# Antibody Fv designs against a Bacillales HTH-type transcriptional activator

The surface covered by the binder, an antibody Fv, spanned strands, loops and neighboring helices of an HTH-type transcriptional activator from Bacillales. It presented acidic and basic side chains among polar and hydrophobic ones.

Target sequence: MESSCQVDTALEILVGKWKHKILFQLINHDVMRFNELKRSIPGITQKMLTSQLRELEQNDIIQRQVYPQIPPKVEYSMTPYGESLKPLLDAMHSWGSNHIKHLDQLFPQTNEQ

Starting Fv: VH: EVKLLESGPGLVAPSESLSITCTISGFDLSKKRMSWIRQPPGKGLEWLGVILSDGDTDFNSLFKSRLSITRDNSKSQVFLEMDSLQTDDTAMYYCAKVKHVRGMDYWGQGTSVTVSS VL: EIVMTQSPKFMSTSIGDRVNITCKATQNIKKYLTWYQQKPGQSPQALIFLASHRFTGVPARFTGSGSGTDFTLTINNVKSEDLADYFCLQTYSTDQTFGSGTKLEIK

Here is the predicted structure of the unmutated complex.
Amino acid sequence: MESSCQVDTALEILVGKWKHKILFQLINHDVMRFNELKRSIPGITQKMLTSQLRELEQNDIIQRQVYPQIPPKVEYSMTPYGESLKPLLDAMHSWGSNHIKHLDQLFPQTNEQ
Amino acid sequence: EVKLLESGPGLVAPSESLSITCTISGFDLSKKRMSWIRQPPGKGLEWLGVILSDGDTDFNSLFKSRLSITRDNSKSQVFLEMDSLQTDDTAMYYCAKVKHVRGMDYWGQGTSVTVSS
Amino acid sequence: EIVMTQSPKFMSTSIGDRVNITCKATQNIKKYLTWYQQKPGQSPQALIFLASHRFTGVPARFTGSGSGTDFTLTINNVKSEDLADYFCLQTYSTDQTFGSGTKLEIK
Repeated sequence: MESSCQVDTALEILVGKWKHKILFQLINHDVMRFNELKRSIPGITQKMLTSQLRELEQNDIIQRQVYPQIPPKVEYSMTPYGESLKPLLDAMHSWGSNHIKHLDQLFPQTNEQ
Repeated sequence: EVKLLESGPGLVAPSESLSITCTISGFDLSKKRMSWIRQPPGKGLEWLGVILSDGDTDFNSLFKSRLSITRDNSKSQVFLEMDSLQTDDTAMYYCAKVKHVRGMDYWGQGTSVTVSS
Repeated sequence: EIVMTQSPKFMSTSIGDRVNITCKATQNIKKYLTWYQQKPGQSPQALIFLASHRFTGVPARFTGSGSGTDFTLTINNVKSEDLADYFCLQTYSTDQTFGSGTKLEIK
């Protein structure tokens, strides 16, 4: 019987409120500065974004380029390896969308406003 | 389908200004960076500058005093303006979409600009 | 300014050959190097990014290698459609610079 630890490995990359949002932003924009990312993800703090980006970089999912100027400019983009996550992220998005549609069909809701 | 189409004046007199429009289709310009590049006849490529999705710009330091790059996301357009043209500014001018670590993946067909009296 | 020097400046080769085009930077640019192909009368087309990764649709016979200051574009099994100018681009610094170019002709 095979262990499920490989699913756990993938979930460690993707679990939480922020990593998938960061990855979708970088996929959609190709390259972003720190402040661009922060503005594009409502509710994320600078400390949280910094820690999430560091973790993604350490796993070779994103790359960080520092331009040697004053003040230094820092930019983020997906690595070629990190782009291999796009089919998985797209599948999760599609399933989530279908799930919402499924629940709406089961439990039609009156518009709140 | 990504399409980039430059439109410019063709002929410019020396000391005058250049305006080129890049019209984009096939992607959401508001999320992308765009670069301008030129190629003098029979010569290599020169990077002119980039405009970021938020409107911030970086220019080639050799041209910085003469260049302006702006964008209008609602029209899917990016604009290059260059002042004080001389005959050695004669070139093919390209816009290009930035992709990986500021490398460009899609280029326009280019527009020819001749600076002549 | 980071100067990118390509060699050879001009190369004549035969269909089926293997060709190496080099690009040398005046300082360490890590892997921030992109290769472009410009066929006669056309705008440039992207080949390789981050020194070694092909853009989508680029044939496998194009490969890139190197890091730091010395980079190589290799074309295996040259075809007639490979007649073009080839350029490198460094994207390490804010002032991006293209290489001097290599003209490849097919005998």

All structures here were modeled, so every effect on binding is a prediction rather than a measurement. Binder residues carry H: for the heavy chain or L: for the light chain, and target residues have no prefix. Numbering runs sequentially along each chain. Each design was made from, and compared with, the running best, initially the starting Fv.

## Design 1: L:Tyr32His

L:Tyr32, in CDR-L1, rested against Gln65 on a target strand. With histidine there, predicted binding was stronger, and this design became the running best. The imidazole formed a hydrogen bond to Gln65, while H:Lys31 gained contact with Asn28. A smaller, polar ring probably suited the glutamine's amide better.

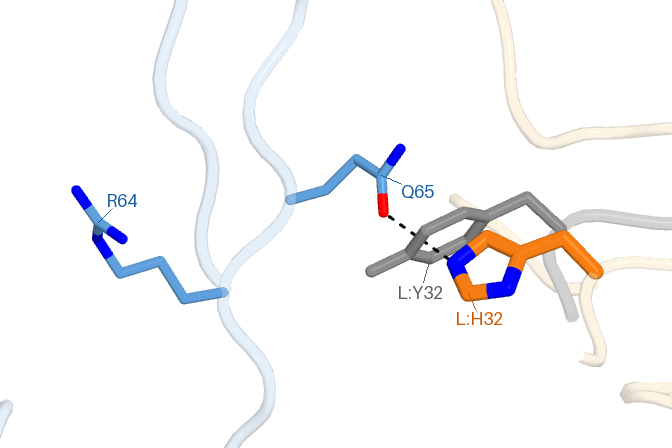
L:Tyr32His beside Arg64 and Gln65, with the old side chain in gray, the new one in orange and target residues in blue. Dashes in these pictures mark polar contacts in a single prediction; the text counts only contacts that most of the models share.

## Design 2: H:Asp54Lys

H:Asp54, in CDR-H2, lay near the like charge of Glu36. The lysine variant was a far poorer predicted binder and was set aside. Its position on the target could not be modeled reliably. Although the reversal looked complementary to Glu36, the longer, positive side chain may have fitted badly with Arg33 also nearby.

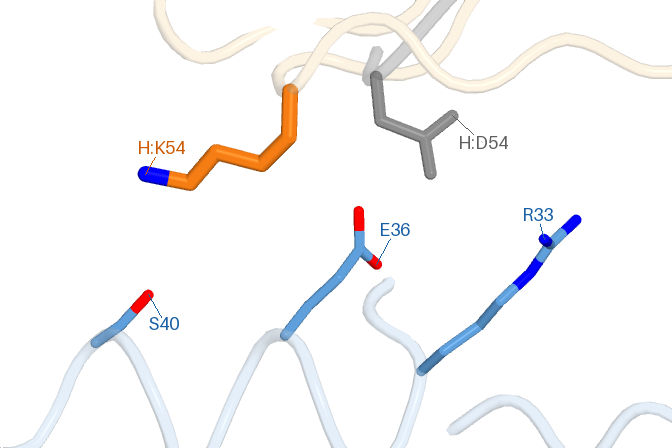
H:Asp54Lys with the target's Arg33, Glu36 and Ser40.

## Design 3: H:Asp54Glu and L:Tyr92Leu

This design lengthened the acid near Glu36 and replaced L:Tyr92 in CDR-L3, whose backbone hydrogen-bonded to Gln65. Predicted binding was much weaker, and neither substitution was kept. Again no dependable complex emerged. Position H:54 may disfavor longer side chains of either charge, but the leucine could also have been responsible.

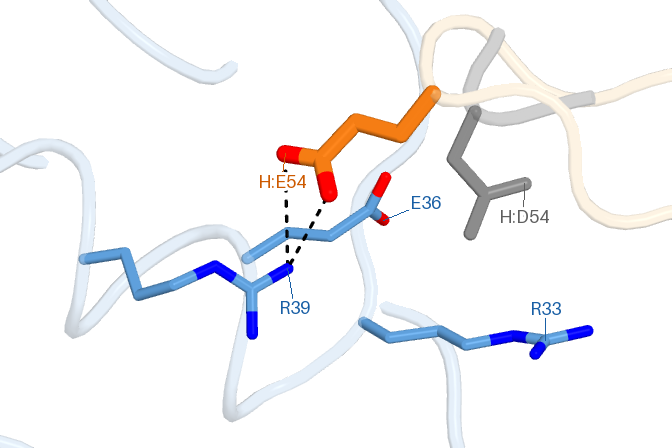
H:Asp54Glu near the target's Arg33, Glu36 and Arg39.

## Design 4: L:Thr94Val

L:Thr94, in CDR-L3, only grazed Tyr67 and Gln69. Valine made a poorer predicted binder, so threonine stayed. The valine packed against both residues, and the heavy chain gained bonds to Val31 and Glu36. However, H:Lys99 lost its salt bridge to Glu83, and H:His100 lost Val31 and Glu75. Those losses may have outweighed the added packing.

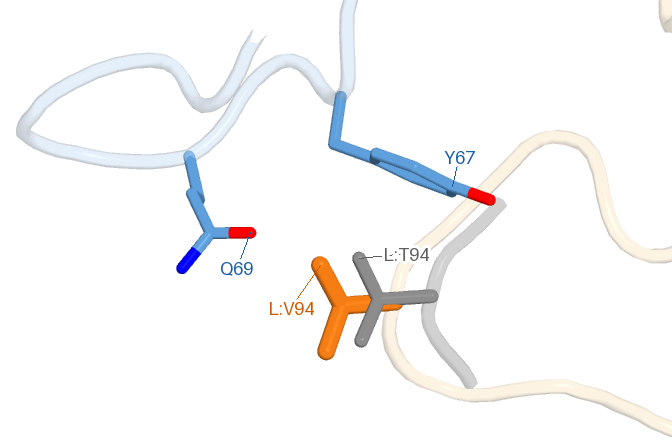
L:Thr94Val beside the target's Tyr67 and Gln69.

## Design 5: H:Arg102Met

H:Arg102, in CDR-H3, hydrogen-bonded to the backbone of Met78 and Thr79, lay against Pro80 and formed a salt bridge with Glu83. Predicted binding was weaker with methionine, which was dropped. It merely brushed Met78, presumably because a thioether could replace neither the charge nor the hydrogen bond donors of arginine.

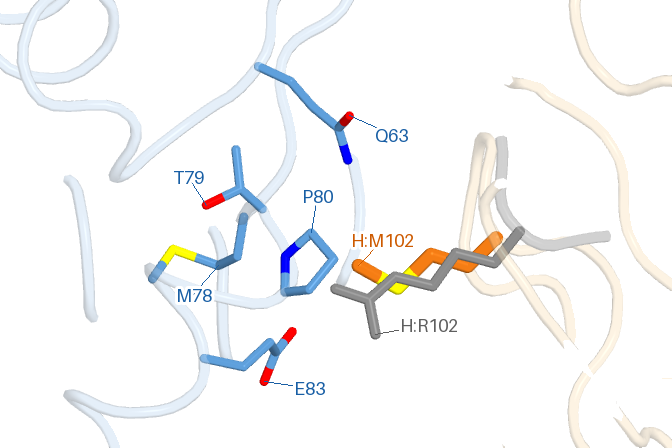
H:Arg102Met with the target's Gln63, Met78, Thr79, Pro80 and Glu83.

## Design 6: H:Asp58Phe and L:Phe49Ile

H:Asp58, in CDR-H2, formed a salt bridge with Lys73, and the framework residue L:Phe49 sat against Pro80. Replacing both gave a far poorer predicted binder, and the running best stood. The model found no convincing placement for this Fv. Removing a charge pair and an aromatic contact with proline could each have mattered.

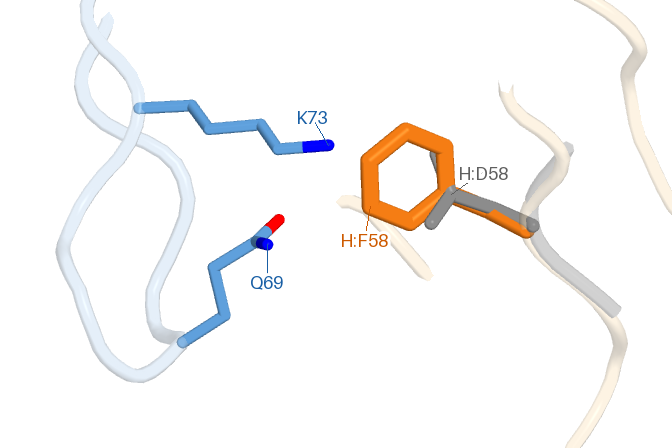
H:Asp58Phe near the target's Gln69 and Lys73.

## Design 7: H:Arg102Phe

Phenylalanine replaced the arginine that engaged Met78, Thr79, Pro80 and Glu83. The result was a poorer predicted binder and was not carried forward. The ring packed against Gln63 instead. Salt bridges to Glu36 and Arg39 appeared elsewhere, but H:Lys99 lost Glu83 and H:His100 lost Ser77. As with methionine, hydrophobic bulk apparently could not stand in for arginine's polar contacts.

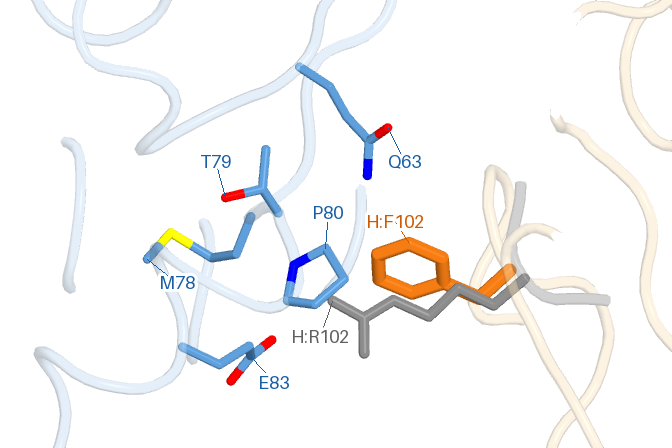
H:Arg102Phe with the target's Gln63, Met78, Thr79, Pro80 and Glu83.

## Design 8: H:Arg33Tyr and H:Leu52Glu

H:Arg33, in CDR-H1, lay against Val31 and paired with Glu75, but sat close to the target's own Arg33. H:Leu52, in CDR-H2, made only glancing contact with that target arginine. Predicted binding was much stronger, and both substitutions entered the running best.

H:Tyr33 packed against Val31 and Glu75 and hydrogen-bonded to the latter. H:Glu52 formed salt bridges with Arg33 and Lys73, despite lying near Glu75. H:Asp56 and the H:Thr57 backbone also engaged Lys73, while CDR-H3 gave up some contacts with Val31, Glu75 and Glu83. Removing a positive charge and adding a negative one probably suited this basic patch, although the contribution of each was not separated.

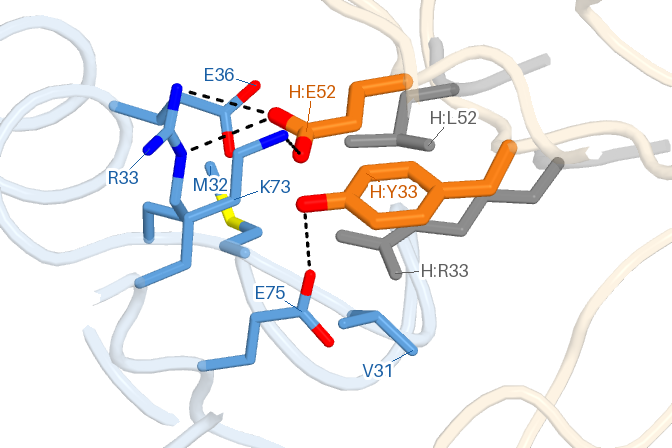
H:Arg33Tyr and H:Leu52Glu among the target's Val31, Met32, Arg33, Glu36, Lys73 and Glu75.

## Design 9: H:Asp58Pro and L:Ser93Pro

H:Asp58 now hydrogen-bonded to Gln69 as well as pairing with Lys73, whereas L:Ser93, in CDR-L3, scarcely reached Tyr67. The double proline variant was a much poorer predicted binder and was discarded. H:Pro58 only skimmed Lys73, and L:Pro93 met Pro68. Backbone hydrogen bonds from H:Thr57 to Lys73 and from L:Thr91 to Tyr67 disappeared. The missing acid, altered loop geometry or both may have been responsible.

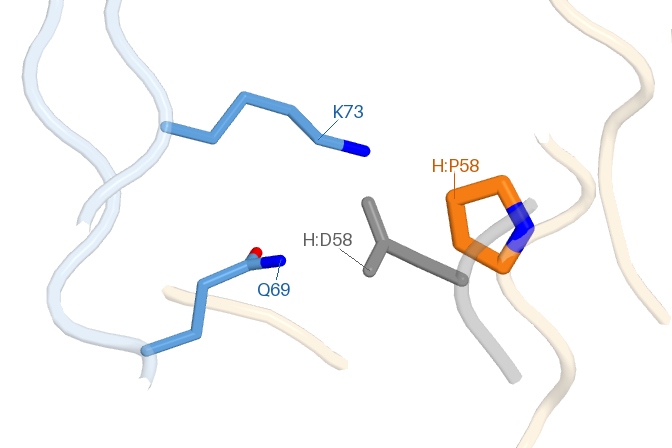
H:Asp58Pro beside the target's Gln69 and Lys73.

## Design 10: L:Leu33Val

L:Leu33, in CDR-L1, had no consistent contact with the target. Predicted binding was essentially unchanged with valine, and leucine was retained. Valine also stayed clear of the target, which likely explained the tolerance. A new backbone hydrogen bond from H:Lys31 to His29 brought no evident benefit.

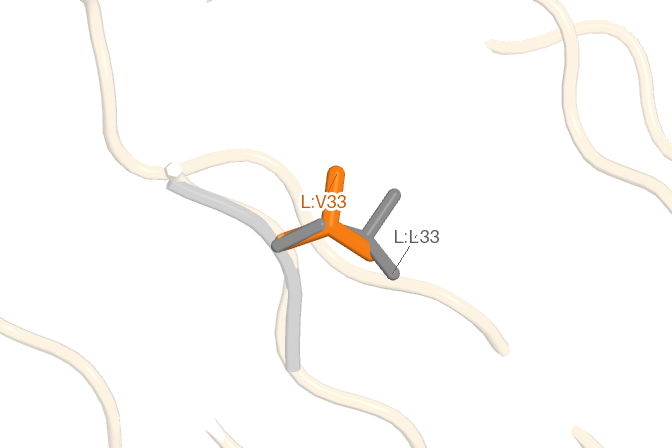
L:Leu33Val, with no target residue close enough to be drawn.

## Design 11: H:Lys31Asn and H:Val101Gly

H:Lys31, in CDR-H1, rested on His29, and H:Val101, in CDR-H3, packed against Gln63 and Gln65. Together the substitutions weakened predicted binding, so neither was adopted. Asparagine preserved the His29 contact, but glycine made only marginal ones. H:Lys99 also lost its salt bridge to Asp30, and H:His100 its hydrogen bond to Glu83. Glycine may have loosened CDR-H3, though it was not tested alone.

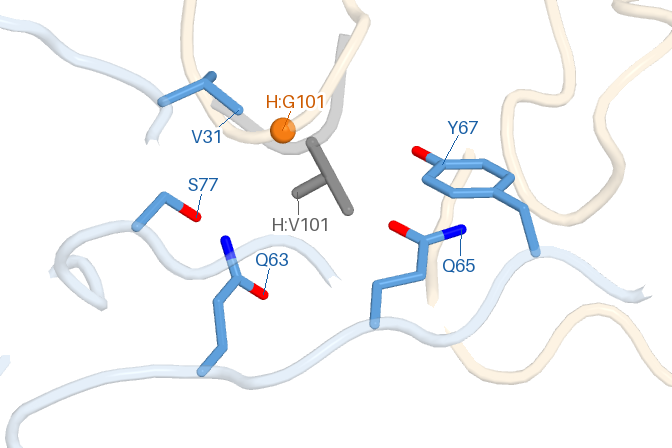
H:Val101Gly with the target's Val31, Gln63, Gln65, Tyr67 and Ser77.

## Design 12: L:Tyr92Phe

L:Tyr92 bonded to Gln65 through its backbone. Phenylalanine left predicted binding about the same, and the running best kept tyrosine. The backbone hydrogen bond persisted, suggesting that the hydroxyl contributed little.

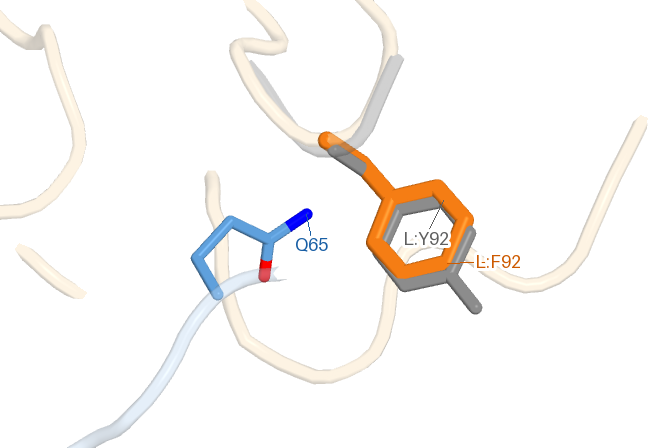
L:Tyr92Phe beside the target's Gln65.

## Design 13: H:Lys97Asp and H:His100Phe

In CDR-H3, H:Lys97 formed a salt bridge with Asp30, and H:His100 touched and hydrogen-bonded to Glu83. This pair of substitutions made a far poorer predicted binder and was not kept. H:Asp97 had no lasting target contact, while H:Phe100 packed against Met78 and Glu83 without a hydrogen bond. H:Lys32 also lost its bond to the Asn28 backbone. Depriving two target acids of polar partners was the likely cost.

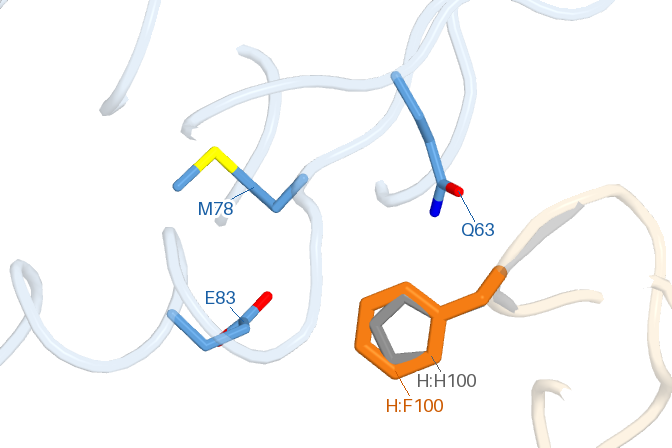
H:His100Phe with the target's Gln63, Met78 and Glu83.

## Design 14: H:Glu52Trp and L:Asp95Gln

H:Glu52 bridged Arg33 and Lys73, while L:Asp95, in CDR-L3, made no regular target contact. Predicted binding was far weaker, leaving the running best in place. The binding geometry became uncertain. A bulky, neutral ring in place of two salt bridges was the more obvious suspect, but an indirect effect of the glutamine remained possible.

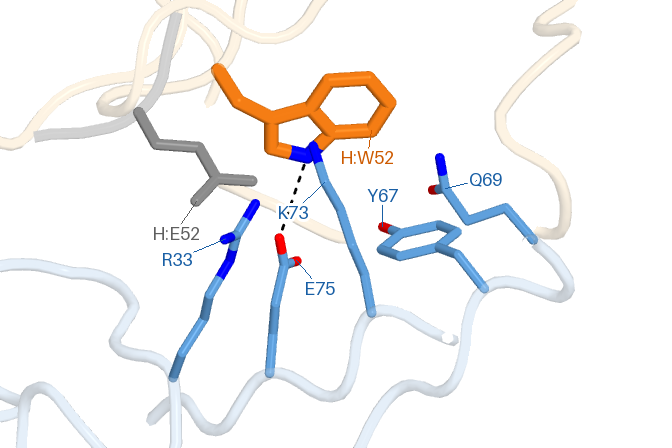
H:Glu52Trp among the target's Arg33, Tyr67, Gln69, Lys73 and Glu75.

## Design 15: H:Ser53Pro

H:Ser53, in CDR-H2, hydrogen-bonded to Glu36. The proline variant was a better predicted binder and became the running best. Proline hardly contacted Glu36, and H:Thr57 and H:Asp58 each lost a contact with Lys73, while the H:Lys31 backbone gained a hydrogen bond to His29. These contacts did not explain the gain. Proline may have stiffened the loop in a favorable shape.

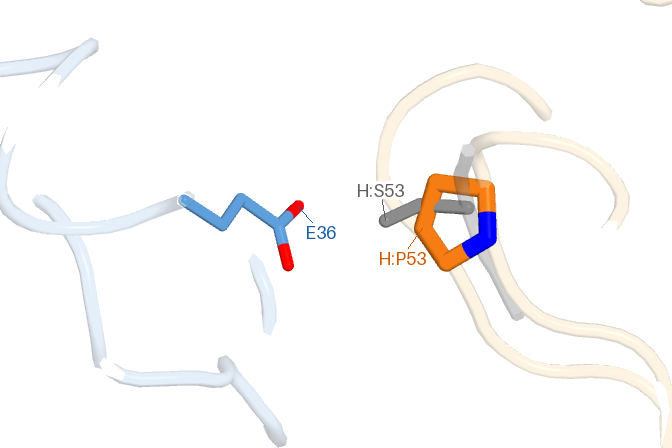
H:Ser53Pro beside the target's Glu36.

## Design 16: H:Glu52Lys

This substitution reversed the charge of the glutamate that paired with Arg33 and Lys73 and lay near Glu75. Lysine gave much weaker predicted binding, so glutamate stayed. The new positive charge sat close to both basic residues, and a salt bridge gained between H:Asp54 and Arg33 evidently did not compensate. As a single substitution, this supported the inference that the two bases, more than Glu75, set the charge preference here.

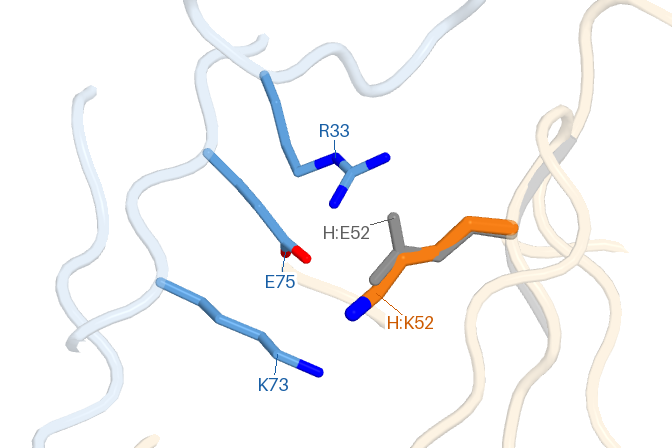
H:Glu52Lys with the target's Arg33, Lys73 and Glu75.

## Design 17: H:Lys31Pro and H:Tyr33Glu

H:Lys31 rested on His29 and bonded to it through the backbone. H:Tyr33 packed against Val31 and Glu75 and hydrogen-bonded to the latter. The variant was a far poorer predicted binder, and both substitutions were dropped. No trustworthy model of the complex was obtained. Glutamate could have repelled Glu75, and proline could have distorted CDR-H1.

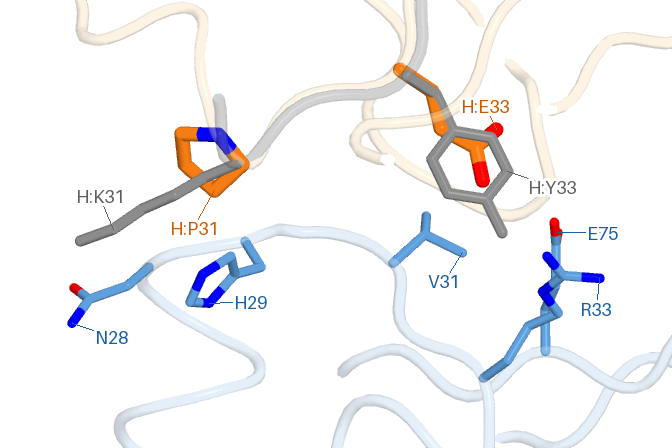
H:Tyr33Glu and H:Lys31Pro with the target's Asn28, His29, Val31, Arg33 and Glu75.

## The overall best design

Design 15 was the best overall, carrying L:Tyr32His, H:Arg33Tyr, H:Leu52Glu and H:Ser53Pro. It was a far better predicted binder than the starting Fv, and its interface was modeled with confidence.

Final Fv: VH: EVKLLESGPGLVAPSESLSITCTISGFDLSKKYMSWIRQPPGKGLEWLGVIEPDGDTDFNSLFKSRLSITRDNSKSQVFLEMDSLQTDDTAMYYCAKVKHVRGMDYWGQGTSVTVSS VL: EIVMTQSPKFMSTSIGDRVNITCKATQNIKKHLTWYQQKPGQSPQALIFLASHRFTGVPARFTGSGSGTDFTLTINNVKSEDLADYFCLQTYSTDQTFGSGTKLEIK

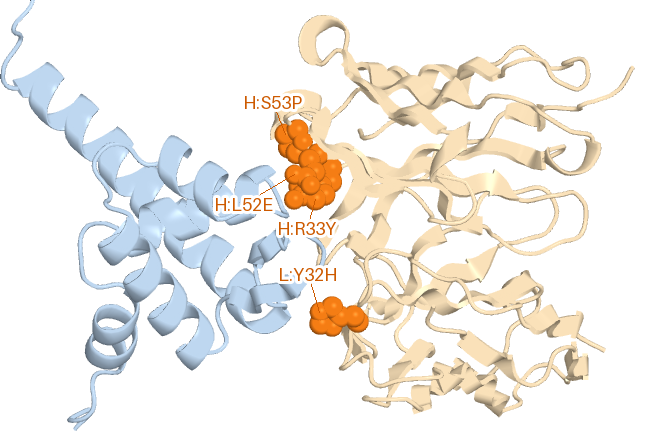
The final complex, with the target in pale blue, the binder in pale orange and side chains that differ from the start as orange spheres.

## What the predictions favored on this target

The predictions favored acids facing Arg33 and Lys73, supplied by H:Glu52, H:Asp56 and H:Asp58. Beside them, a neutral aromatic hydrogen bond donor, H:Tyr33, suited Val31 and Glu75, and proline was preferred to serine at H:53.

The target's acids took basic or polar partners. H:Lys32, H:Lys97 and H:Lys99 surrounded Asp30, and H:His100 bonded to Glu83. H:Arg102 was preferred to hydrophobic replacements when it faced Glu83, although in the final model it paired with Glu75 and lay against Tyr67.

Along the strand and loop from Gln63 to Gln69, the models favored H:Val101 against Gln63, histidine at L:32 for Gln65, and threonine at L:94, which finally hydrogen-bonded to Gln69. The backbones of L:Thr91 and L:Tyr92 held Tyr67 and Gln65. L:Phe49, L:Leu50 and L:His53 covered Pro80.

The predictions argued against a positive charge at H:52, lysine at H:54, and nonpolar replacements at H:102 or L:94. Removing the acid at H:58 or the polar pair at H:97 and H:100 also looked costly, though those substitutions were only tested in combination.